# Substitutions in a minibinder against DNA polymerase III subunit chi

The target is bacterial DNA polymerase III subunit chi.

Target sequence: MAEVDFYVLEGDPPPDPQQFVCRLLDTVHRRGGEVHVHVADEAAAHALDARLWSFSAGSFVPHRLVGMPGRAPVWIGWQPPAQPGEVLLNLADEVPHFFSGFRRVLELVPADPPGRDRARARYRFYRERGYPLRQHTFGGGA

Starting binder sequence: MSRAERIKQRYVEEVRGKPEISPELKKIFKNAAGAIVQSKDPEAVVEKFKKDYGDYPNSELVVRILKKLVKDLQ

Structure prediction before any mutation:
């Protein structure tokens, strides 16, 4: 059964979501983890790709967009992956139907009210189905 | 500009000037070179590049340049 971790962004100002995602991916990658990142669409995938190359001068996070040949520790896609995996990072608005093919699901709760409402719906989805849930709160500066 | 940044910039310019290296691989090199300058274990960055981008055309040339950068920073 997949384990679900919610990363709650808060504070004044709250952390920038894309910067936080890049640092989270860097952390998981340095710990030897492999991640599939699910985004809403192709434009979102290209935006994250660009940010990963520029978010920190001292970071090197190898990654590829789904459809590229070869292998990568981090894949970014907007469609169901061909294979189940270890870690899914969900950056789409809804819980993807393929989430249960992953041992761990990482969820993001942004600080804006519409984003929080959507995240509450995703949290409720997992809770109502009995998935193990953990919550981590991050605040303060950028 | 620090000595390390000047050395890095020299290699960034060398790679930029090689038409046989794809634009994608030039971007990846620039990121890896930046990480090497900041790293306490720059050889690990080189090994990560080899593992994850070794299938790119002319990646062996880029690995050699990354190794020269590491040596020059020592």
């Amino acid at each position: 059964m997949a384990e679900v971790d919610f990363y709650v962004l808060e504070g004044d100002p709250p952390p920038d979501p894309q910067q936080f995602v890049c640092r989270l991916l860097d952390t998981v990658h340095r710990r030897g983890g492999e991640v599939h990142v699910h985004v809403a669409d192709e434009a979102a995938a290209h935006a994250l790709d660009a940010r990963l190359w520029s978010f920190s001068a001292g970071s090197f996070v190898p990654h590829r967009l789904v459809g590229m040949p070869g292998r990568a520790p981090v894949w970014i896609g907007w469609q169901p992956p061909a294979q189940p995996g270890e870690v899914l990072l969900n950056l789409a608005d809804e819980v993807p139907h393929f989430f249960s093919g992953f041992r761990r699901v990482l969820e993001l709760v942004p600080a804006d009210p519409p984003g929080r409402d959507r995240a509450r719906a995703r949290y409720r989805f997992y809770r109502e189905r009995g998935y193990p849930l953990r919550q981590h709160t991050f605040g303060g500066g950028a | 500009m620090s000595r390390a940044e000047r050395i890095k910039q020299r290699y960034v310019e060398e790679v930029r000037g090689k038409p046989e290296i794809s634009p994608e691989l030039k971007k990846i090199f620039k990121n890896a070179a930046g990480a090497i300058v900041q790293s306490k274990d720059p050889e690990a960055v080189v090994e990560k590049f080899k593992k994850d981008y070794g299938d790119y055309p002319n990646s062996e040339l880029v690995v050699r340049i990354l190794k020269k950068l590491v040596k020059d920073l020592q």

All structures and binding changes described here are computed predictions, not measurements.

## Trial 1: A35->Q and Q38->L

In binder helix 2, A35 rests against target F60, and Q38 against target A57 and G58. Do A35->Q and Q38->L sacrifice predicted binding strength?

Result: Yes, a great deal. No reliable binding position emerges. Glutamine may crowd F60, but the substitutions' effects cannot be separated.

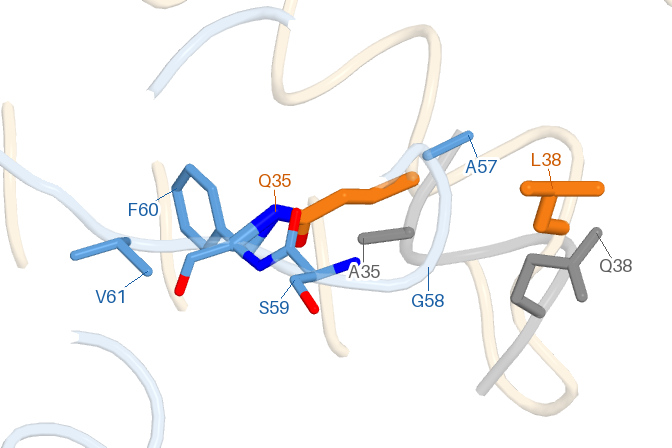
A35->Q and Q38->L near target A57 through V61, with old side chains gray, new ones orange and target residues blue. Throughout, dashed lines are the polar contacts of just the one model drawn; only those that persist from model to model count as bonds in the text.

## Trial 2: K51->A

K51, in binder helix 3, grazes target R71. Does the K51->A variant show enhanced predicted affinity over the current lead, the starting design?

Result: No, it is diminished. Alanine makes no lasting target contact, though losing so light a touch hardly explains the decline.

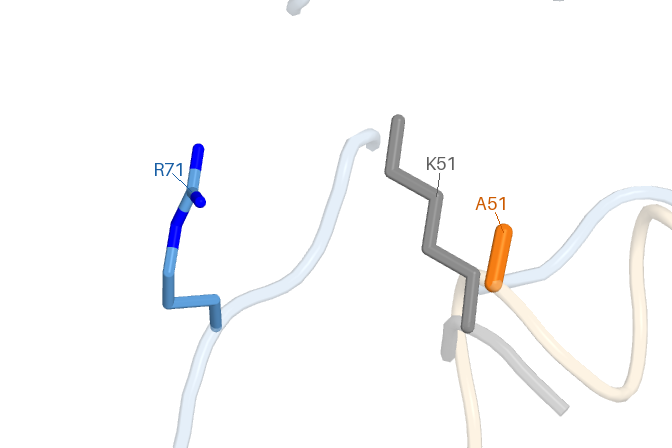
K51->A beside target R71.

## Trial 3: I28->A and K48->R

Binder I28 (helix 2) lies against target W53 and F60, while binder K48 (helix 3) hydrogen-bonds to target H29 and touches F60. Would I28->A and K48->R be worth keeping?

Result: No, predicted binding declines sharply, and the binder's placement becomes uncertain. Lost hydrophobic bulk, a poorly fitting arginine or both could be responsible.

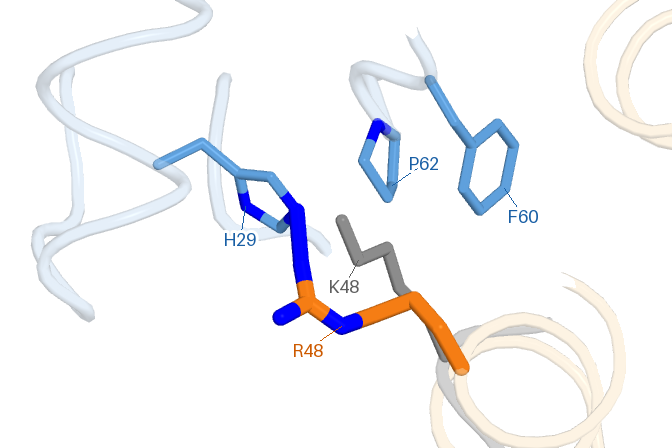
K48->R with target H29, F60 and P62.

## Trial 4: K18->L

K18 sits in a binder loop without consistently touching the target. Does K18->L cost binding strength in the model?

Result: Yes, predicted strength falls steeply, and no dependable complex forms. The contacts do not explain why.

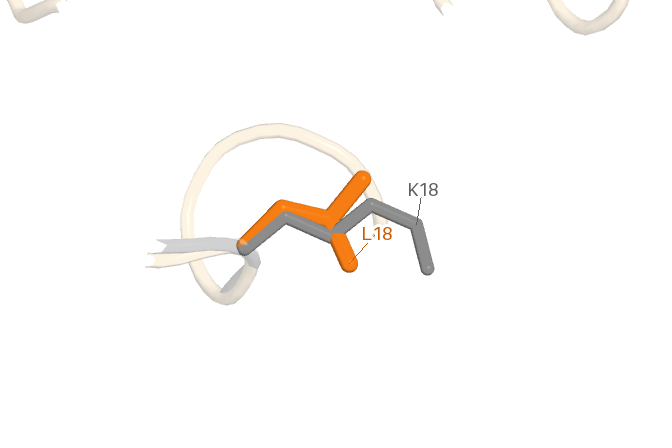
K18->L laid onto the earlier design's pose, with no target residue near enough to draw.

## Trial 5: A32->P

A32, in binder helix 2, nestles against target F60. Does A32->P enhance predicted affinity over the current lead?

Result: No, it is greatly diminished, with no clear binding position. Proline lacks the backbone hydrogen a helix needs and probably distorts this one.

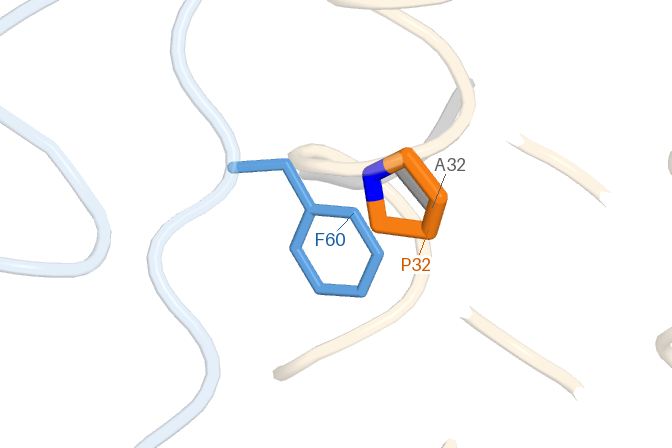
A32->P beside target F60.

## Trial 6: N31->S and G34->S

In binder helix 2, N31 touches target W53 and hydrogen-bonds to the target backbone at W53 and S59. Binder G34 brushes target A57. Would N31->S and G34->S be worth adopting?

Result: No, modelled binding declines heavily. The complex is too uncertain to reveal a cause, and neither substitution can be blamed individually.

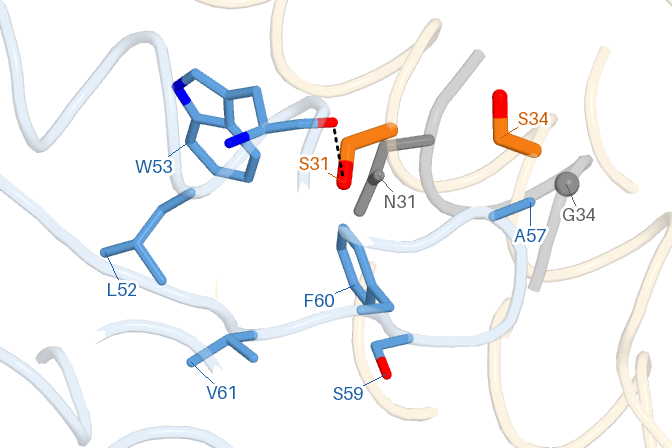
N31->S and G34->S with target L52, W53, A57, S59, F60 and V61.

## Trial 7: A35->V

The methyl group of binder A35 meets target F60. Does A35->V sacrifice predicted binding strength?

Result: Yes, severely, leaving the binder without a reliable placement. Branched valine may be too wide beside the target loop, and it suits helices less well than alanine.

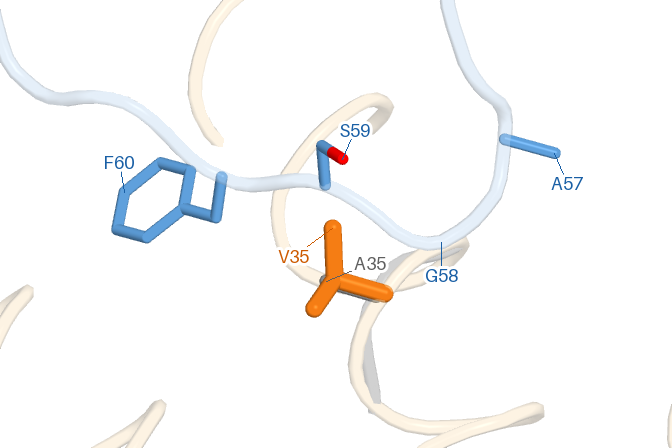
A35->V laid onto the earlier design's pose, near target A57 through F60.

## Trial 8: P19->E and N31->S

Binder loop residue P19 has no stable target contact, while binder N31 bonds to the backbone of target W53 and S59. Do P19->E and N31->S enhance predicted affinity?

Result: Yes, it is enhanced, and this variant becomes the current lead. Binder S31 keeps the W53 packing and S59 bond but drops the W53 bond. Binder K27 also leaves W53, and E19 gains no lasting contact. These changes do not explain the gain, and neither substitution earns sole credit.

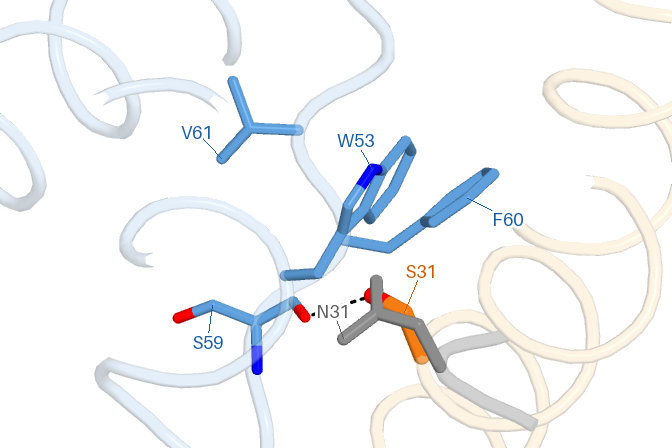
N31->S with target W53, S59, F60 and V61.

## Trial 9: I28->Y and Y53->R

Binder I28 and Y53 both press on target W53 and F60. From helix 3, Y53 also touches target P62 and hydrogen-bonds to the backbone of target H63. Would I28->Y and Y53->R be worth keeping?

Result: No, predicted binding declines drastically, with no trustworthy arrangement. Tyrosine may overfill this aromatic cluster, or arginine may bury a charge in it.

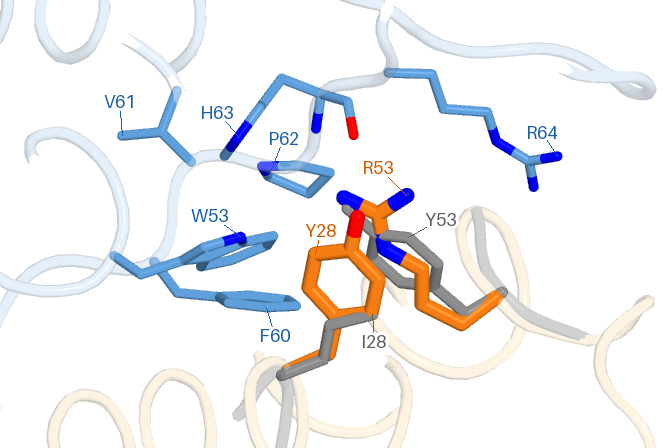
Y53->R and I28->Y laid onto the earlier design's pose, near target W53 and F60 through R64.

## Trial 10: V45->L

V45, in binder helix 3, only just reaches target F60. Does V45->L give up predicted binding strength?

Result: No, predicted strength improves, and L45 joins the current lead. Leucine still only skims F60, but binder A35 now fits against target S59 and F60 and forms a backbone-to-backbone hydrogen bond with target A57. Leucine may act indirectly, adjusting how helix 2 sits.

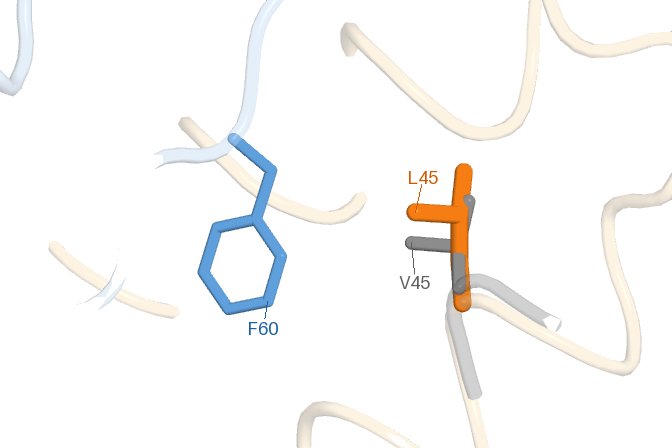
V45->L beside target F60.

## Trial 11: K48->R

Binder K48 hydrogen-bonds to target H29 and lies along H29, F60 and P62. Does K48->R alone enhance modelled affinity?

Result: No, it is much diminished, and the binder cannot be placed with confidence. The charge is unchanged, so arginine's broad, flat tip probably fits poorly where slender lysine lies.

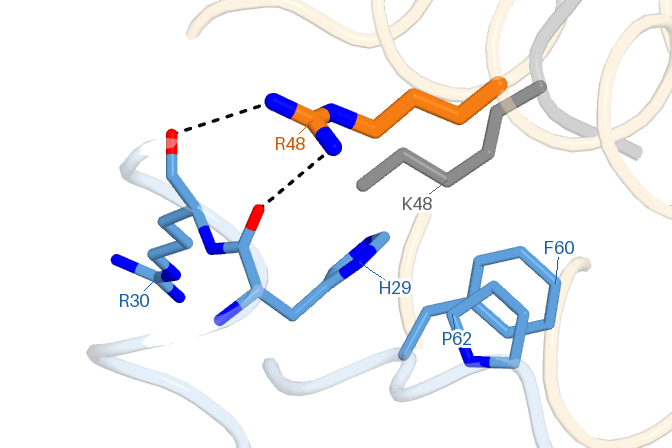
K48->R with target H29, R30, F60 and P62.

## Trial 12: D52->Y

D52, in binder helix 3, touches target P62 and P73, forms a salt bridge with target R71 and bonds through its backbone to target R64. Would D52->Y be worth adopting?

Result: Yes, predicted binding improves, and Y52 enters the current lead. It keeps the backbone bond and spreads across target P62, R71, A72 and P73, while binder K48 gains a hydrogen bond to the backbone of target F60. Covering this proline-rich patch with a ring apparently outweighs the lost salt bridge.

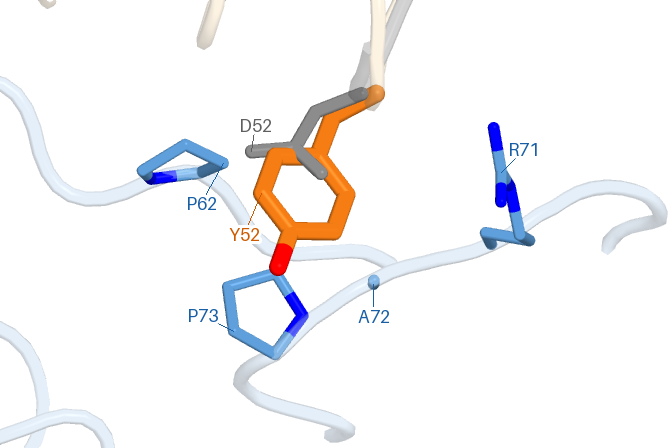
D52->Y with target P62, R71, A72 and P73.

## Trial 13: Y56->D

Binder loop residue Y56 lightly contacts target R64 and M68. Does Y56->D sacrifice predicted binding strength?

Result: No, it is roughly preserved, and the current lead stands. Binder D56 forms a salt bridge with R64 and binder Y53 now touches that arginine, but binder D55 loses its own bridge to it. The exchange probably cancels out.

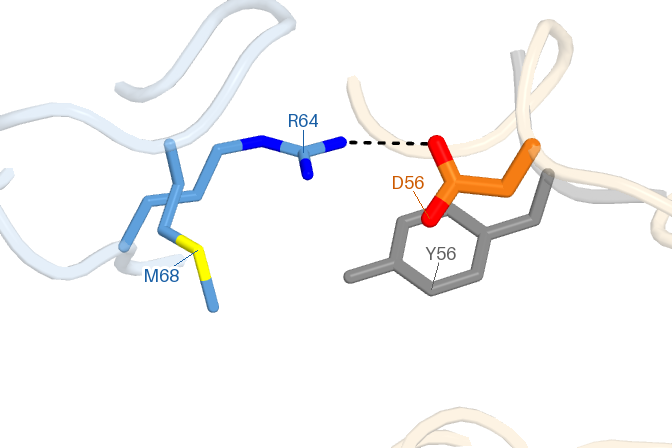
Y56->D with target R64 and M68.

## Trial 14: G34->A and Y52->W

Binder G34 grazes target A57 and G58, while binder Y52 covers the target patch around P62 and P73. Do G34->A and Y52->W enhance predicted affinity?

Result: No, it is comparable, and neither is kept. Tryptophan reproduces tyrosine's contacts. Binder A34 and Q38 settle against target A57, binder L45 against target F60, and binder K48 against target H29. Binder S31 loses its bond to target S59, perhaps offsetting those gains.

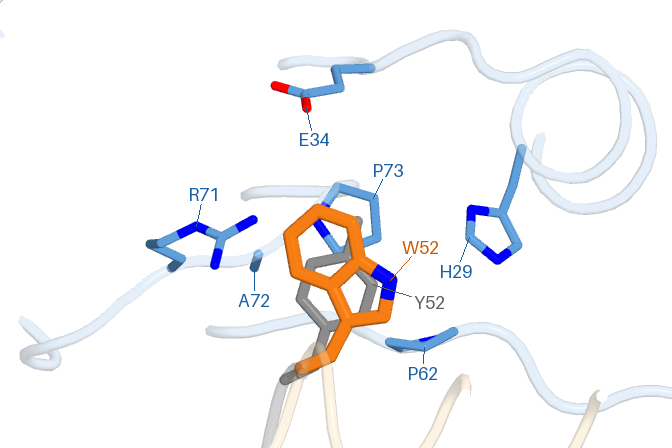
Y52->W with target H29, E34, P62, R71, A72 and P73.

## Trial 15: A32->F

Binder A32 offers a small side chain to target F60. Would A32->F be worth keeping?

Result: No, computed binding declines sharply. Phenylalanine still meets F60, but binder I28 loses that contact and binder A35 loses its bond to target A57. Binder S31 switches its hydrogen bond from target S59 to W53 and touches F60, while binder K48 leans on target H29. The large ring seems to wedge helix 2 out of position.

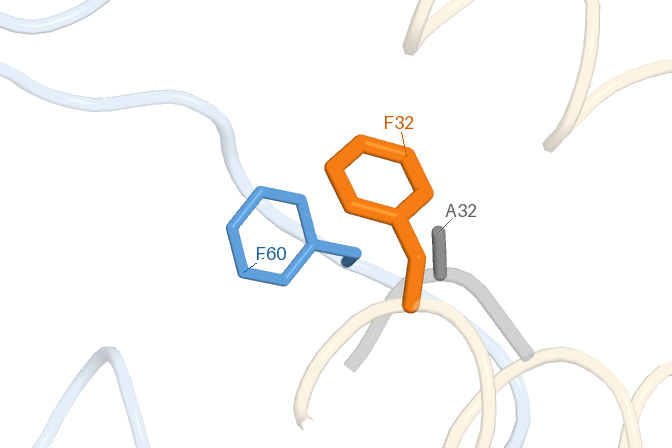
A32->F beside target F60.

## Trial 16: G34->S

Binder G34 scarcely reaches target A57 and G58. Does G34->S alone cost predicted binding strength?

Result: No, it stays about level, and the current lead is unchanged. Serine rests on A57 and binder K48 gains packing against target H29. This edge of the interface apparently tolerates a small side chain without rewarding it.

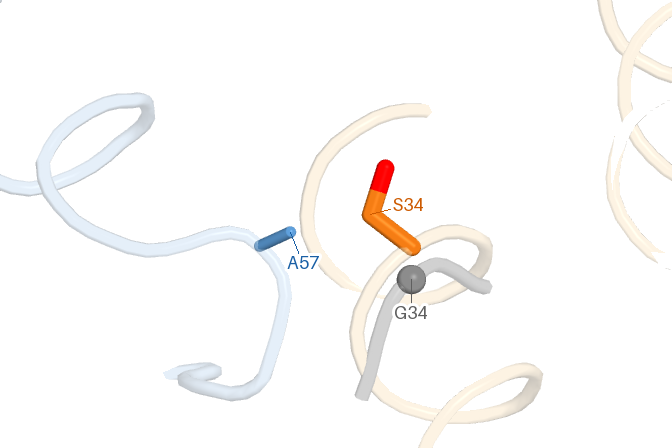
G34->S beside target A57.

## Trial 17: Y52->W

Binder Y52 lies across target P62, R71, A72 and P73, its backbone bonded to target R64. Does Y52->W alone enhance predicted affinity?

Result: No, it is comparable, so tyrosine stays. Tryptophan makes the same contacts, suggesting that the smaller ring already covers the useful surface.

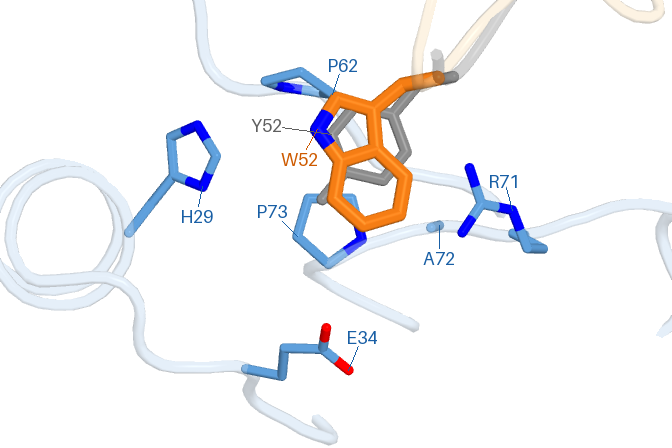
Y52->W with target H29, E34, P62, R71, A72 and P73.

## The design with P19->E, N31->S, V45->L and D52->Y

The best design overall carries these substitutions and is predicted to bind far better than the start, with a confidently modelled interface.

Final binder sequence: MSRAERIKQRYVEEVRGKEEISPELKKIFKSAAGAIVQSKDPEALVEKFKKYYGDYPNSELVVRILKKLVKDLQ

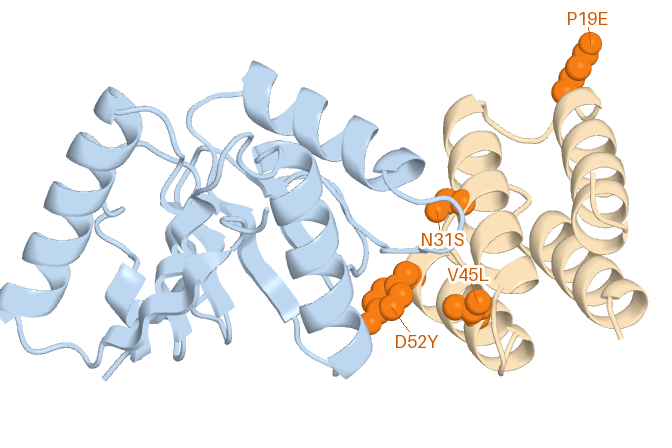
The final complex, with the target pale blue, the binder pale orange and side chains that differ from the start as orange spheres.

## What does this target want from a binder?

The predictions favor a snug hydrophobic cradle around target F60, built from binder I28, A32, A35, F49 and Y53, with I28 and Y53 also covering target W53. Alanine fares best among the residues tried at binder positions 32 and 35, and leucine at 45 seems to help seat them.

They also favor hydrogen bonds to the target backbone from binder S31, A35, K48 and Y53. Lysine at 48 reaches target H29 as well. At binder position 52, tyrosine or tryptophan suits the patch around target P62 and P73, and an aspartate at 55 or 56 can pair with target R64.

On the binder, the predictions argue against proline or phenylalanine at 32, valine at 35 and arginine at 48. Replacing I28 or Y53 looks risky, though each is changed only alongside another substitution. Even K18->L and K51->A weaken predicted binding, so a position with little target contact is not necessarily free to change.